# Mutating a nanobody against a YchJ-like domain

The target was a bacterial YchJ-like middle NTF2-like domain-containing protein, possibly just one domain of it.

Target sequence: MTVSLCPCLSNKTYQTCCKPFHDGVAFPKTAIELMRSRYSAYVLQLTDYLVLSTHPDKQNRGLKESILQSMKDTQWINLKILKSSLGLEIDKIGKVEFQADYINSNNHETLHEISRFKRHKSNWVYYDGIIMNNP

Starting nanobody (VHH): QVQLQESGGGLVQAGGSLRLSCAASGSTFDITAMGWYRQAPGKQRELVAVIGNVQTYYADSVKGRFTISRDNAKNTVYLQMDSLRPEDTAVYYCNATVNKGTRQNYWGQGTQVTVSS

Here is the predicted structure of the unmutated complex.
Amino acid sequence: MTVSLCPCLSNKTYQTCCKPFHDGVAFPKTAIELMRSRYSAYVLQLTDYLVLSTHPDKQNRGLKESILQSMKDTQWINLKILKSSLGLEIDKIGKVEFQADYINSNNHETLHEISRFKRHKSNWVYYDGIIMNNP
Amino acid sequence: QVQLQESGGGLVQAGGSLRLSCAASGSTFDITAMGWYRQAPGKQRELVAVIGNVQTYYADSVKGRFTISRDNAKNTVYLQMDSLRPEDTAVYYCNATVNKGTRQNYWGQGTQVTVSS
Repeated sequence: MTVSLCPCLSNKTYQTCCKPFHDGVAFPKTAIELMRSRYSAYVLQLTDYLVLSTHPDKQNRGLKESILQSMKDTQWINLKILKSSLGLEIDKIGKVEFQADYINSNNHETLHEISRFKRHKSNWVYYDGIIMNNP
Repeated sequence: QVQLQESGGGLVQAGGSLRLSCAASGSTFDITAMGWYRQAPGKQRELVAVIGNVQTYYADSVKGRFTISRDNAKNTVYLQMDSLRPEDTAVYYCNATVNKGTRQNYWGQGTQVTVSS
């Protein structure tokens, strides 16, 4: 229980993968690393990390409560990163398109999102996303 | 392009156990999750358990009694059902989810589980 693989599917242990980011002792160097660290935070219900890794322009007083509400009765089952653009160490913006399966209230659903990331004071942060879940 | 073959259903007394198996074949590379649903007479099909790459889900009605597991080498998912109750009586369907742009579900033909008092 103390040693387990990171929920972000990196095949590294949590201790060597996302935990340094969640503890604030290291920072993601790419948008994909940030995206994976935020995914792990959703799985592990690390609400404060999700607030802190969101761009200040998107941090309103209700953000933490909104995140807590979105986690209610949600279990993340699978993650698949489809593609990304920019978001490298030299870039200032990035996009990551992914599909994440989850169960909510006994329903199996899929989130398909293109997430946008920006730098804030040299660190990657989440900006917003476009939901692609059309029938 | 995904075919599912279920086995392991049958008649069992309350308190007993059964193990269901579901083998996937065809284009299995794109499967993102596998699971079990069930449908009792006159009721809607309901989710029982799902296993993916991150977490496993169980419906509240089966937690602690049912265990889903996966053998990736055989592309097979199992449902171990312990402490069975008459209300577990249903047709159990294997499901595989594929996400290639749009979400697609593949279903087995179902296997009957009957739990007698």

The site lay mainly on β-strands, with the target's I77 and I103 set among polar residues such as N78, Q99, D101 and H108. The nanobody met it with all three CDRs and framework residue L47. Numbering is sequential along each chain, not an antibody scheme, and all mutations were in the nanobody. Every structure and effect on binding here came from a prediction model, not from measurement.

## Round 1: A33I and Y57K

With A33I and Y57K, predicted affinity was essentially unchanged, so the starting design remained the current lead. In CDR1, isoleucine packed against the target's I77, N78, D101 and H108, where alanine had made little contact. In CDR2, lysine lost the tyrosine's hydrogen bond to target N106. Gain and loss may have cancelled.

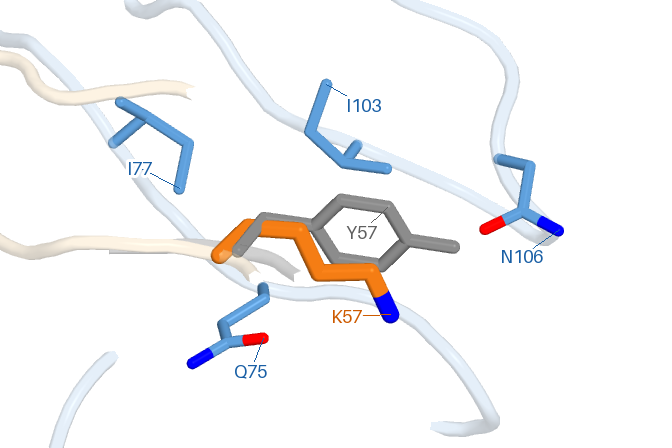
Y57K near target Q75, I103 and N106, with the old side chain gray, the new one orange and target residues blue. In every panel, a dashed line is a polar contact in that particular model; the discussion ignores those that don't recur across predictions.

## Round 2: R103E

R103E lowered predicted affinity. This CDR3 arginine had rested against the target's H108 and hydrogen-bonded to its backbone. The variant could not be placed reliably, but a shorter, acidic side chain cannot donate that bond, which probably mattered.

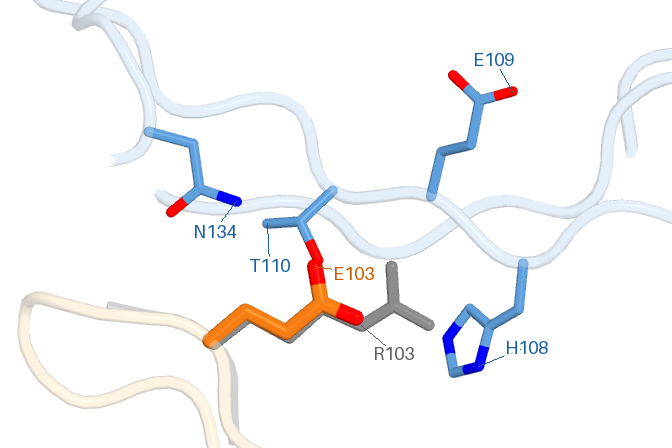
R103E beside target H108, E109 and T110.

## Round 3: G52Y and R103H

Computed binding went down sharply with G52Y and R103H, and no dependable pose emerged. G52 in CDR2 had only grazed the target's I77 and N78, where a ring might not fit, while histidine lacks arginine's reach toward target H108. Either could have been responsible.

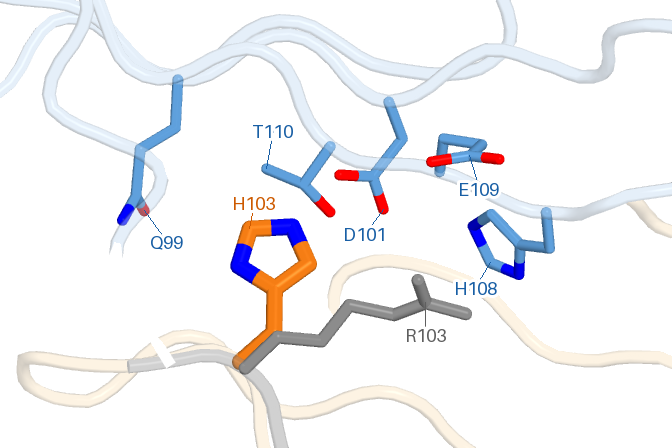
R103H laid onto the earlier design's pose, near target H108, E109 and T110.

## Round 4: N53V and Y57R

The N53V and Y57R variant was predicted to bind much more weakly. In CDR2, N53 had hydrogen-bonded to the target's I77 and N78, and Y57 had lain against target Q75, I103 and N106. The new pose was uncertain; losing a polar group and an aromatic ring together may have loosened the loop.

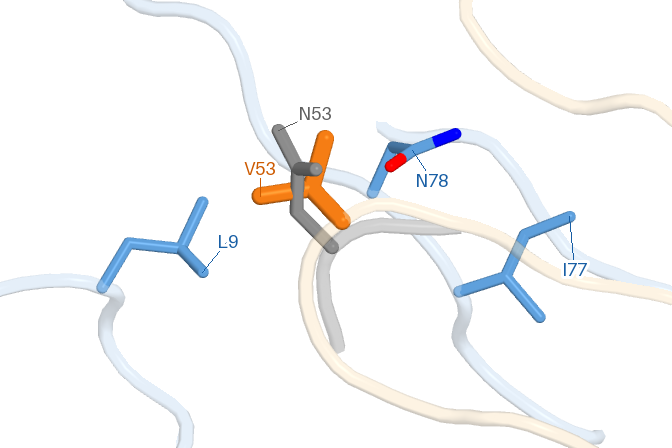
N53V beside target L9, I77 and N78.

## Round 5: V54M and G101R

Predicted affinity decreased greatly with V54M and G101R. V54 in CDR2 had nestled among the target's L9, Y39, W76, I77 and N78, and G101 in CDR3 had skimmed target Q99 and H112. Both replacements were longer, so crowding was plausible, though no trustworthy pose showed it.

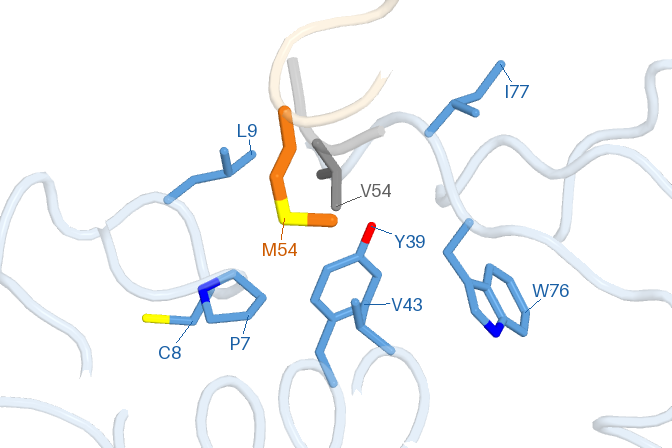
V54M among target L9, Y39, V43, W76 and I77.

## Round 6: G52N

G52N alone was expected to reduce affinity severely, and left the binding mode unresolved. Since the glycine had scarcely met the target's I77 and N78, lost contacts were an unlikely cause. More probably, the position had no room for a side chain or needed a backbone conformation that suits glycine.

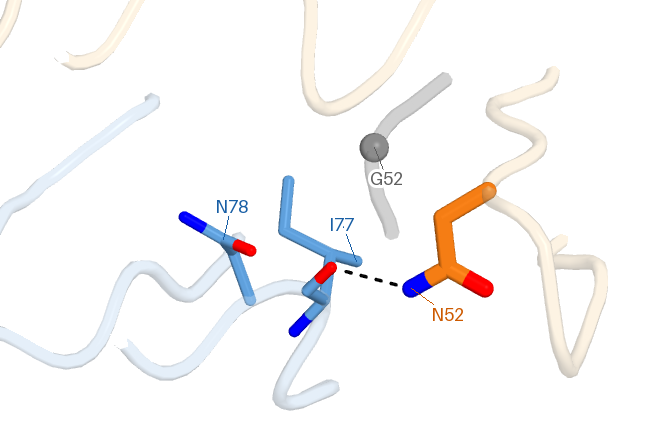
G52N next to target I77 and N78.

## Round 7: N53R, Y57D, T97V and R103S

Together, N53R, Y57D, T97V and R103S sent computed binding far down. The old residues had contacted the target's N78 (from N53), I103 and N106 (from Y57), and H108 (from T97 and R103). With CDR2 and CDR3 both altered and no convincing pose, the blame could not be assigned.

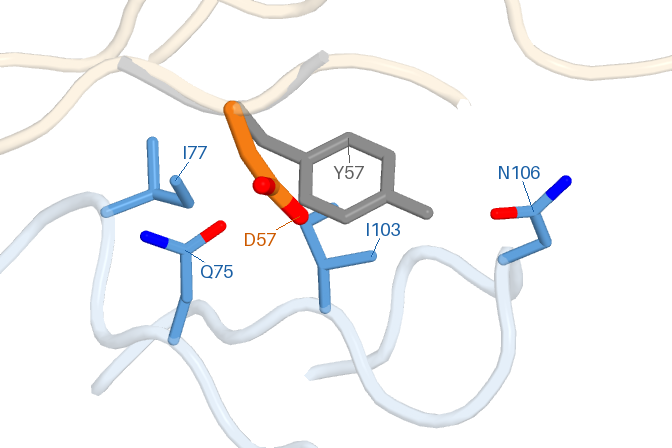
Y57D laid onto the earlier design's pose, near target Q75, I103 and N106.

## Round 8: T32D and N53E

With T32D and N53E, predicted affinity was much higher, and this variant became the current lead. T32 in CDR1 had hydrogen-bonded to the target's D101; aspartate instead formed a salt bridge with target K80 and hydrogen-bonded to N78. E53 kept its backbone bonds to target I77 and N78 but lost the side-chain bond to N78. CDR3 also gained backbone hydrogen bonds with target K80, Q99 and H112. The new charge pair was the most obvious explanation, but neither mutation was tried alone.

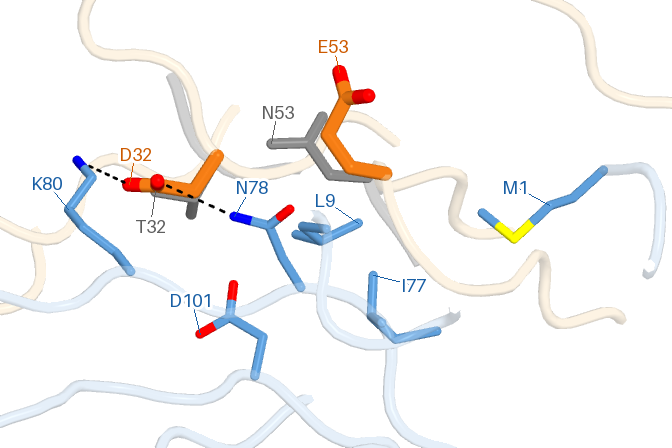
T32D and N53E with target L9, I77, N78, K80 and D101.

## Round 9: K100N

K100N left computed binding about level and was not kept. The CDR3 lysine had just brushed the target's Q99. With asparagine, a backbone hydrogen bond to Q99 appeared, apparently adding little.

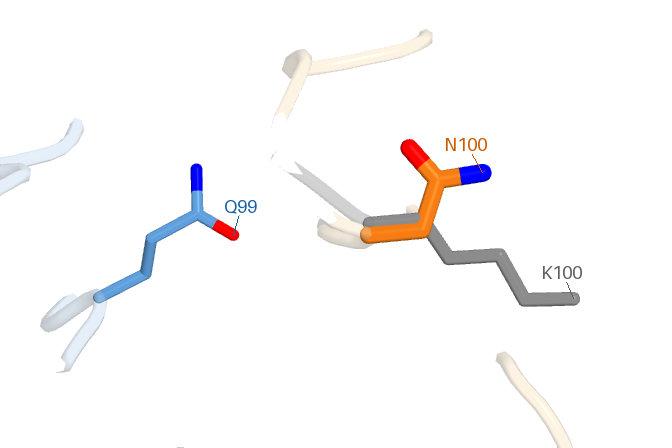
K100N beside target Q99.

## Round 10: A33V

A33V increased predicted affinity and gave the new current lead. Where alanine had made only glancing contact, valine packed against the target's I77, N78, D101 and H108, probably filling a gap. Isoleucine had reached the same residues in round 1, but alongside Y57K and on a different background. Elsewhere, L47 gained a backbone hydrogen bond with target N106, while E53 lost its bond with target I77.

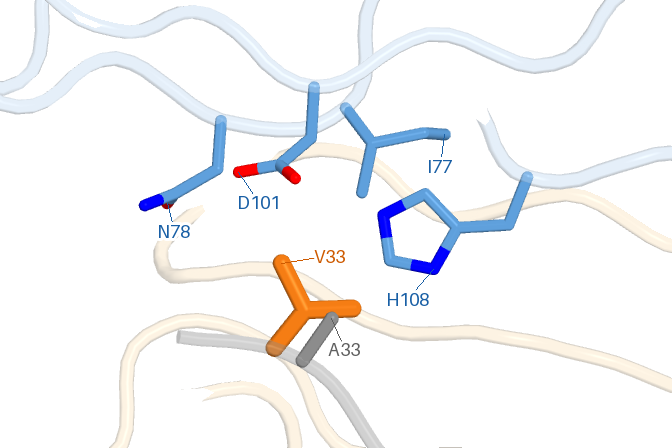
A33V among target I77, N78, D101 and H108.

## Round 11: D32M, Y57H, T97V and T102E

Combining D32M, Y57H, T97V and T102E was expected to reduce affinity greatly. Methionine still lay against the target's K80 but could not form the salt bridge, and histidine lost the hydrogen bond to target N106. V97 kept its packing on target H108, while E102 found no stable partner. The lost polar interactions were the likeliest causes.

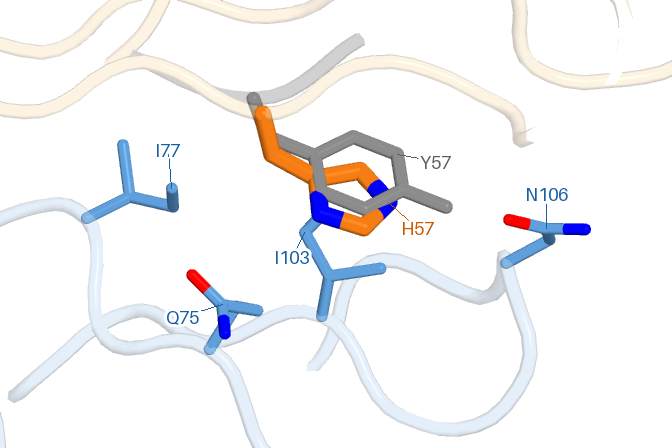
Y57H near target Q75, I103 and N106.

## Round 12: D32S, Y57W, A59V and N99D

Predicted affinity was lower with D32S, Y57W, A59V and N99D. Serine exchanged the salt bridge with target K80 for a hydrogen bond to target D101. Tryptophan packed against target N106 without tyrosine's hydrogen bond, and V59 stayed peripheral. In CDR3, N99 had hydrogen-bonded to target D101; aspartate put a like charge beside it, presumably repelling it.

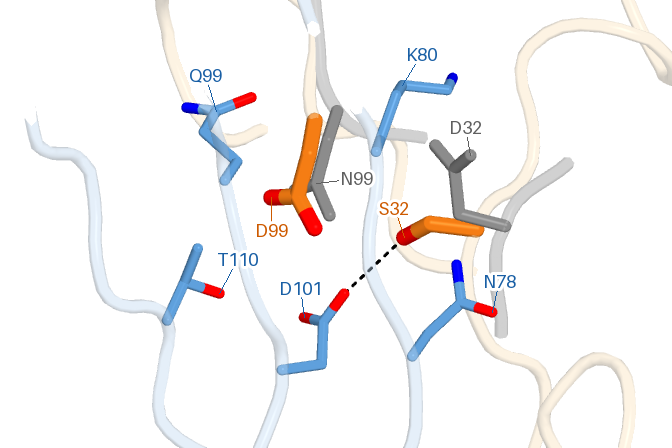
N99D and D32S with target N78, K80, Q99 and D101.

## Round 13: V50I, G52P, K100R and G101Y

The variant carrying V50I, G52P, K100R and G101Y was predicted to bind far more weakly and could not be positioned with confidence. V50 had packed against the target's I77 and I103, K100 had made little contact, and G101's backbone had bonded to target Q99 and H112. Replacing the glycines was a reasonable suspect, given round 6.

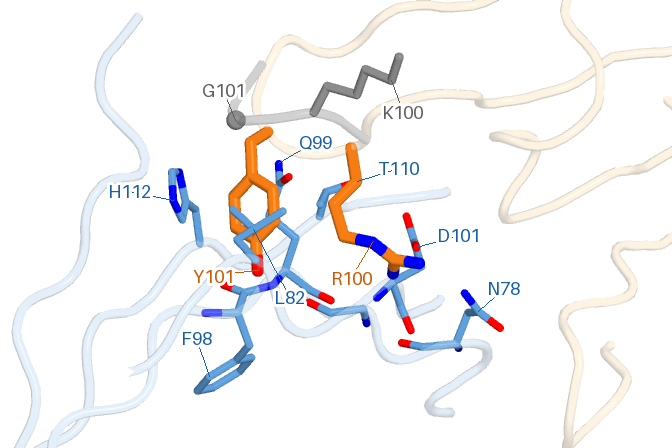
G101Y and K100R laid onto the earlier design's pose, near target K80, Q99 and H112.

## Round 14: T56M, Y58N, K100N and N105D

Computed binding went up with T56M, Y58N, K100N and N105D, and all four were carried into the current lead. Position 56 still only grazed the target's I77, and positions 58 and 105 made no lasting contact before or after. N100 again formed the backbone bond to target Q99, but K100N alone had been neutral in round 9. The contacts did not explain the gain.

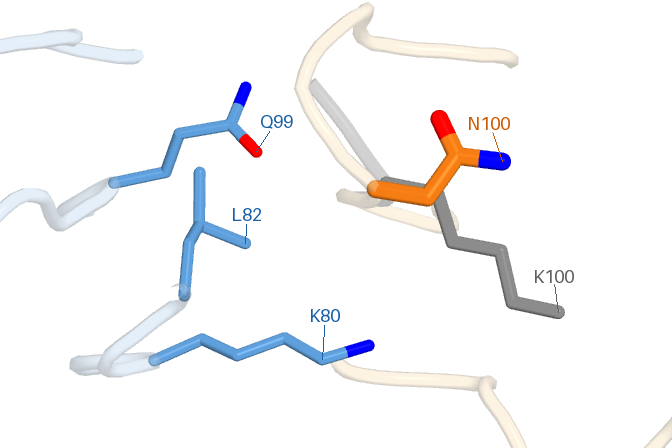
K100N near target K80, L82 and Q99.

## Round 15: D30E and A59S

D30E and A59S made no appreciable difference to predicted affinity and were not kept. Both sat at the rim, position 30 in CDR1 near the target's K80 and position 59 in CDR2 near target N106, and these contacts stayed marginal.

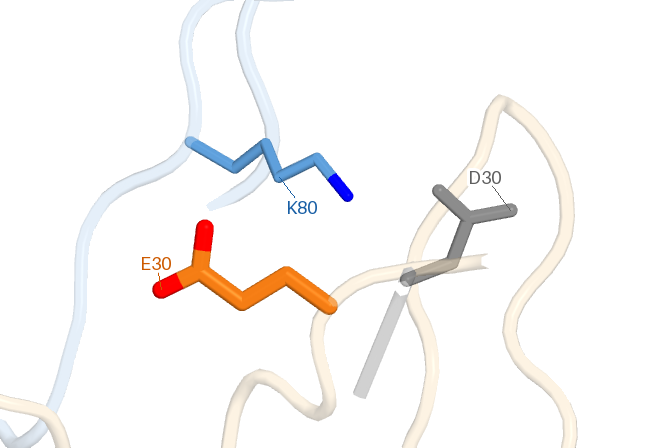
D30E near target K80.

## Round 16: D32T, V33A, M56T and N100K

D32T, V33A, M56T and N100K, all returns to starting residues, decreased predicted affinity. Threonine 32 hydrogen-bonded to the target's D101 again, and the salt bridge with target K80 passed to D30. Alanine gave up valine's packing, K100 lost the bond to target Q99, and T56 remained peripheral. The loss agreed with rounds 8 and 10 without isolating any one reversion.

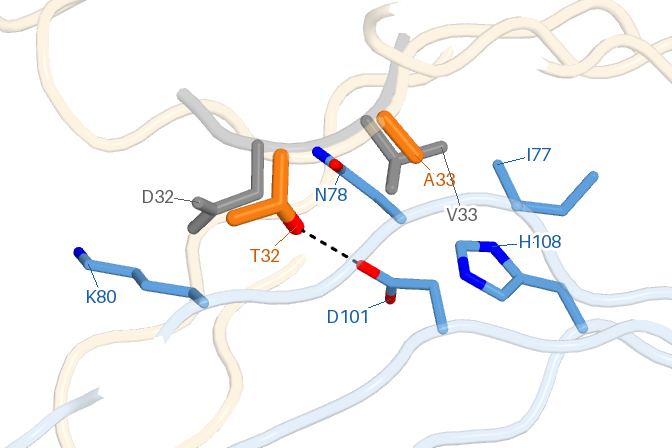
D32T and V33A with target I77, N78, K80, D101 and H108.

## The resulting design

The best design came from round 14 and carried T32D, A33V, N53E, T56M, Y58N, K100N and N105D. Its interface was modelled with confidence, and it was predicted to bind much more tightly than the starting nanobody.

Final sequence: QVQLQESGGGLVQAGGSLRLSCAASGSTFDIDVMGWYRQAPGKQRELVAVIGEVQMYNADSVKGRFTISRDNAKNTVYLQMDSLRPEDTAVYYCNATVNNGTRQDYWGQGTQVTVSS

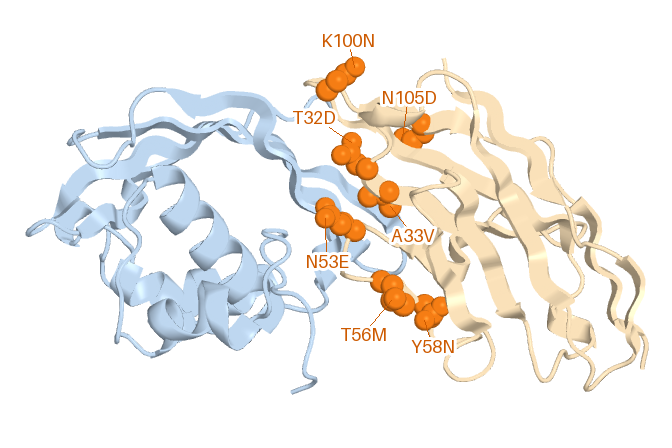
The final complex, with the target pale blue, the binder pale orange and side chains that differ from the start as orange spheres.

## What this target wants from a binder

In CDR1, the predictions favored an acidic residue at 32, facing the target's K80, and valine at 33, filling the space beside target I77 and H108. Only valine's benefit was shown in isolation.

In CDR2, the favored designs kept compact hydrophobic residues at 50, against target I77 and I103, and at 54, against target L9. They had glutamate at 53, with a backbone bond to target N78, and tyrosine at 57, both packing on target I103 and hydrogen-bonding to N106. In CDR3, they kept a neutral amide at 99 for target D101 and arginine at 103 for target H108 and T110.

The predictions argued most directly against replacing G52 or putting an acid at 103. Bulk at 101 and a negative charge at 99 also looked unfavorable, though both were tried only in combination.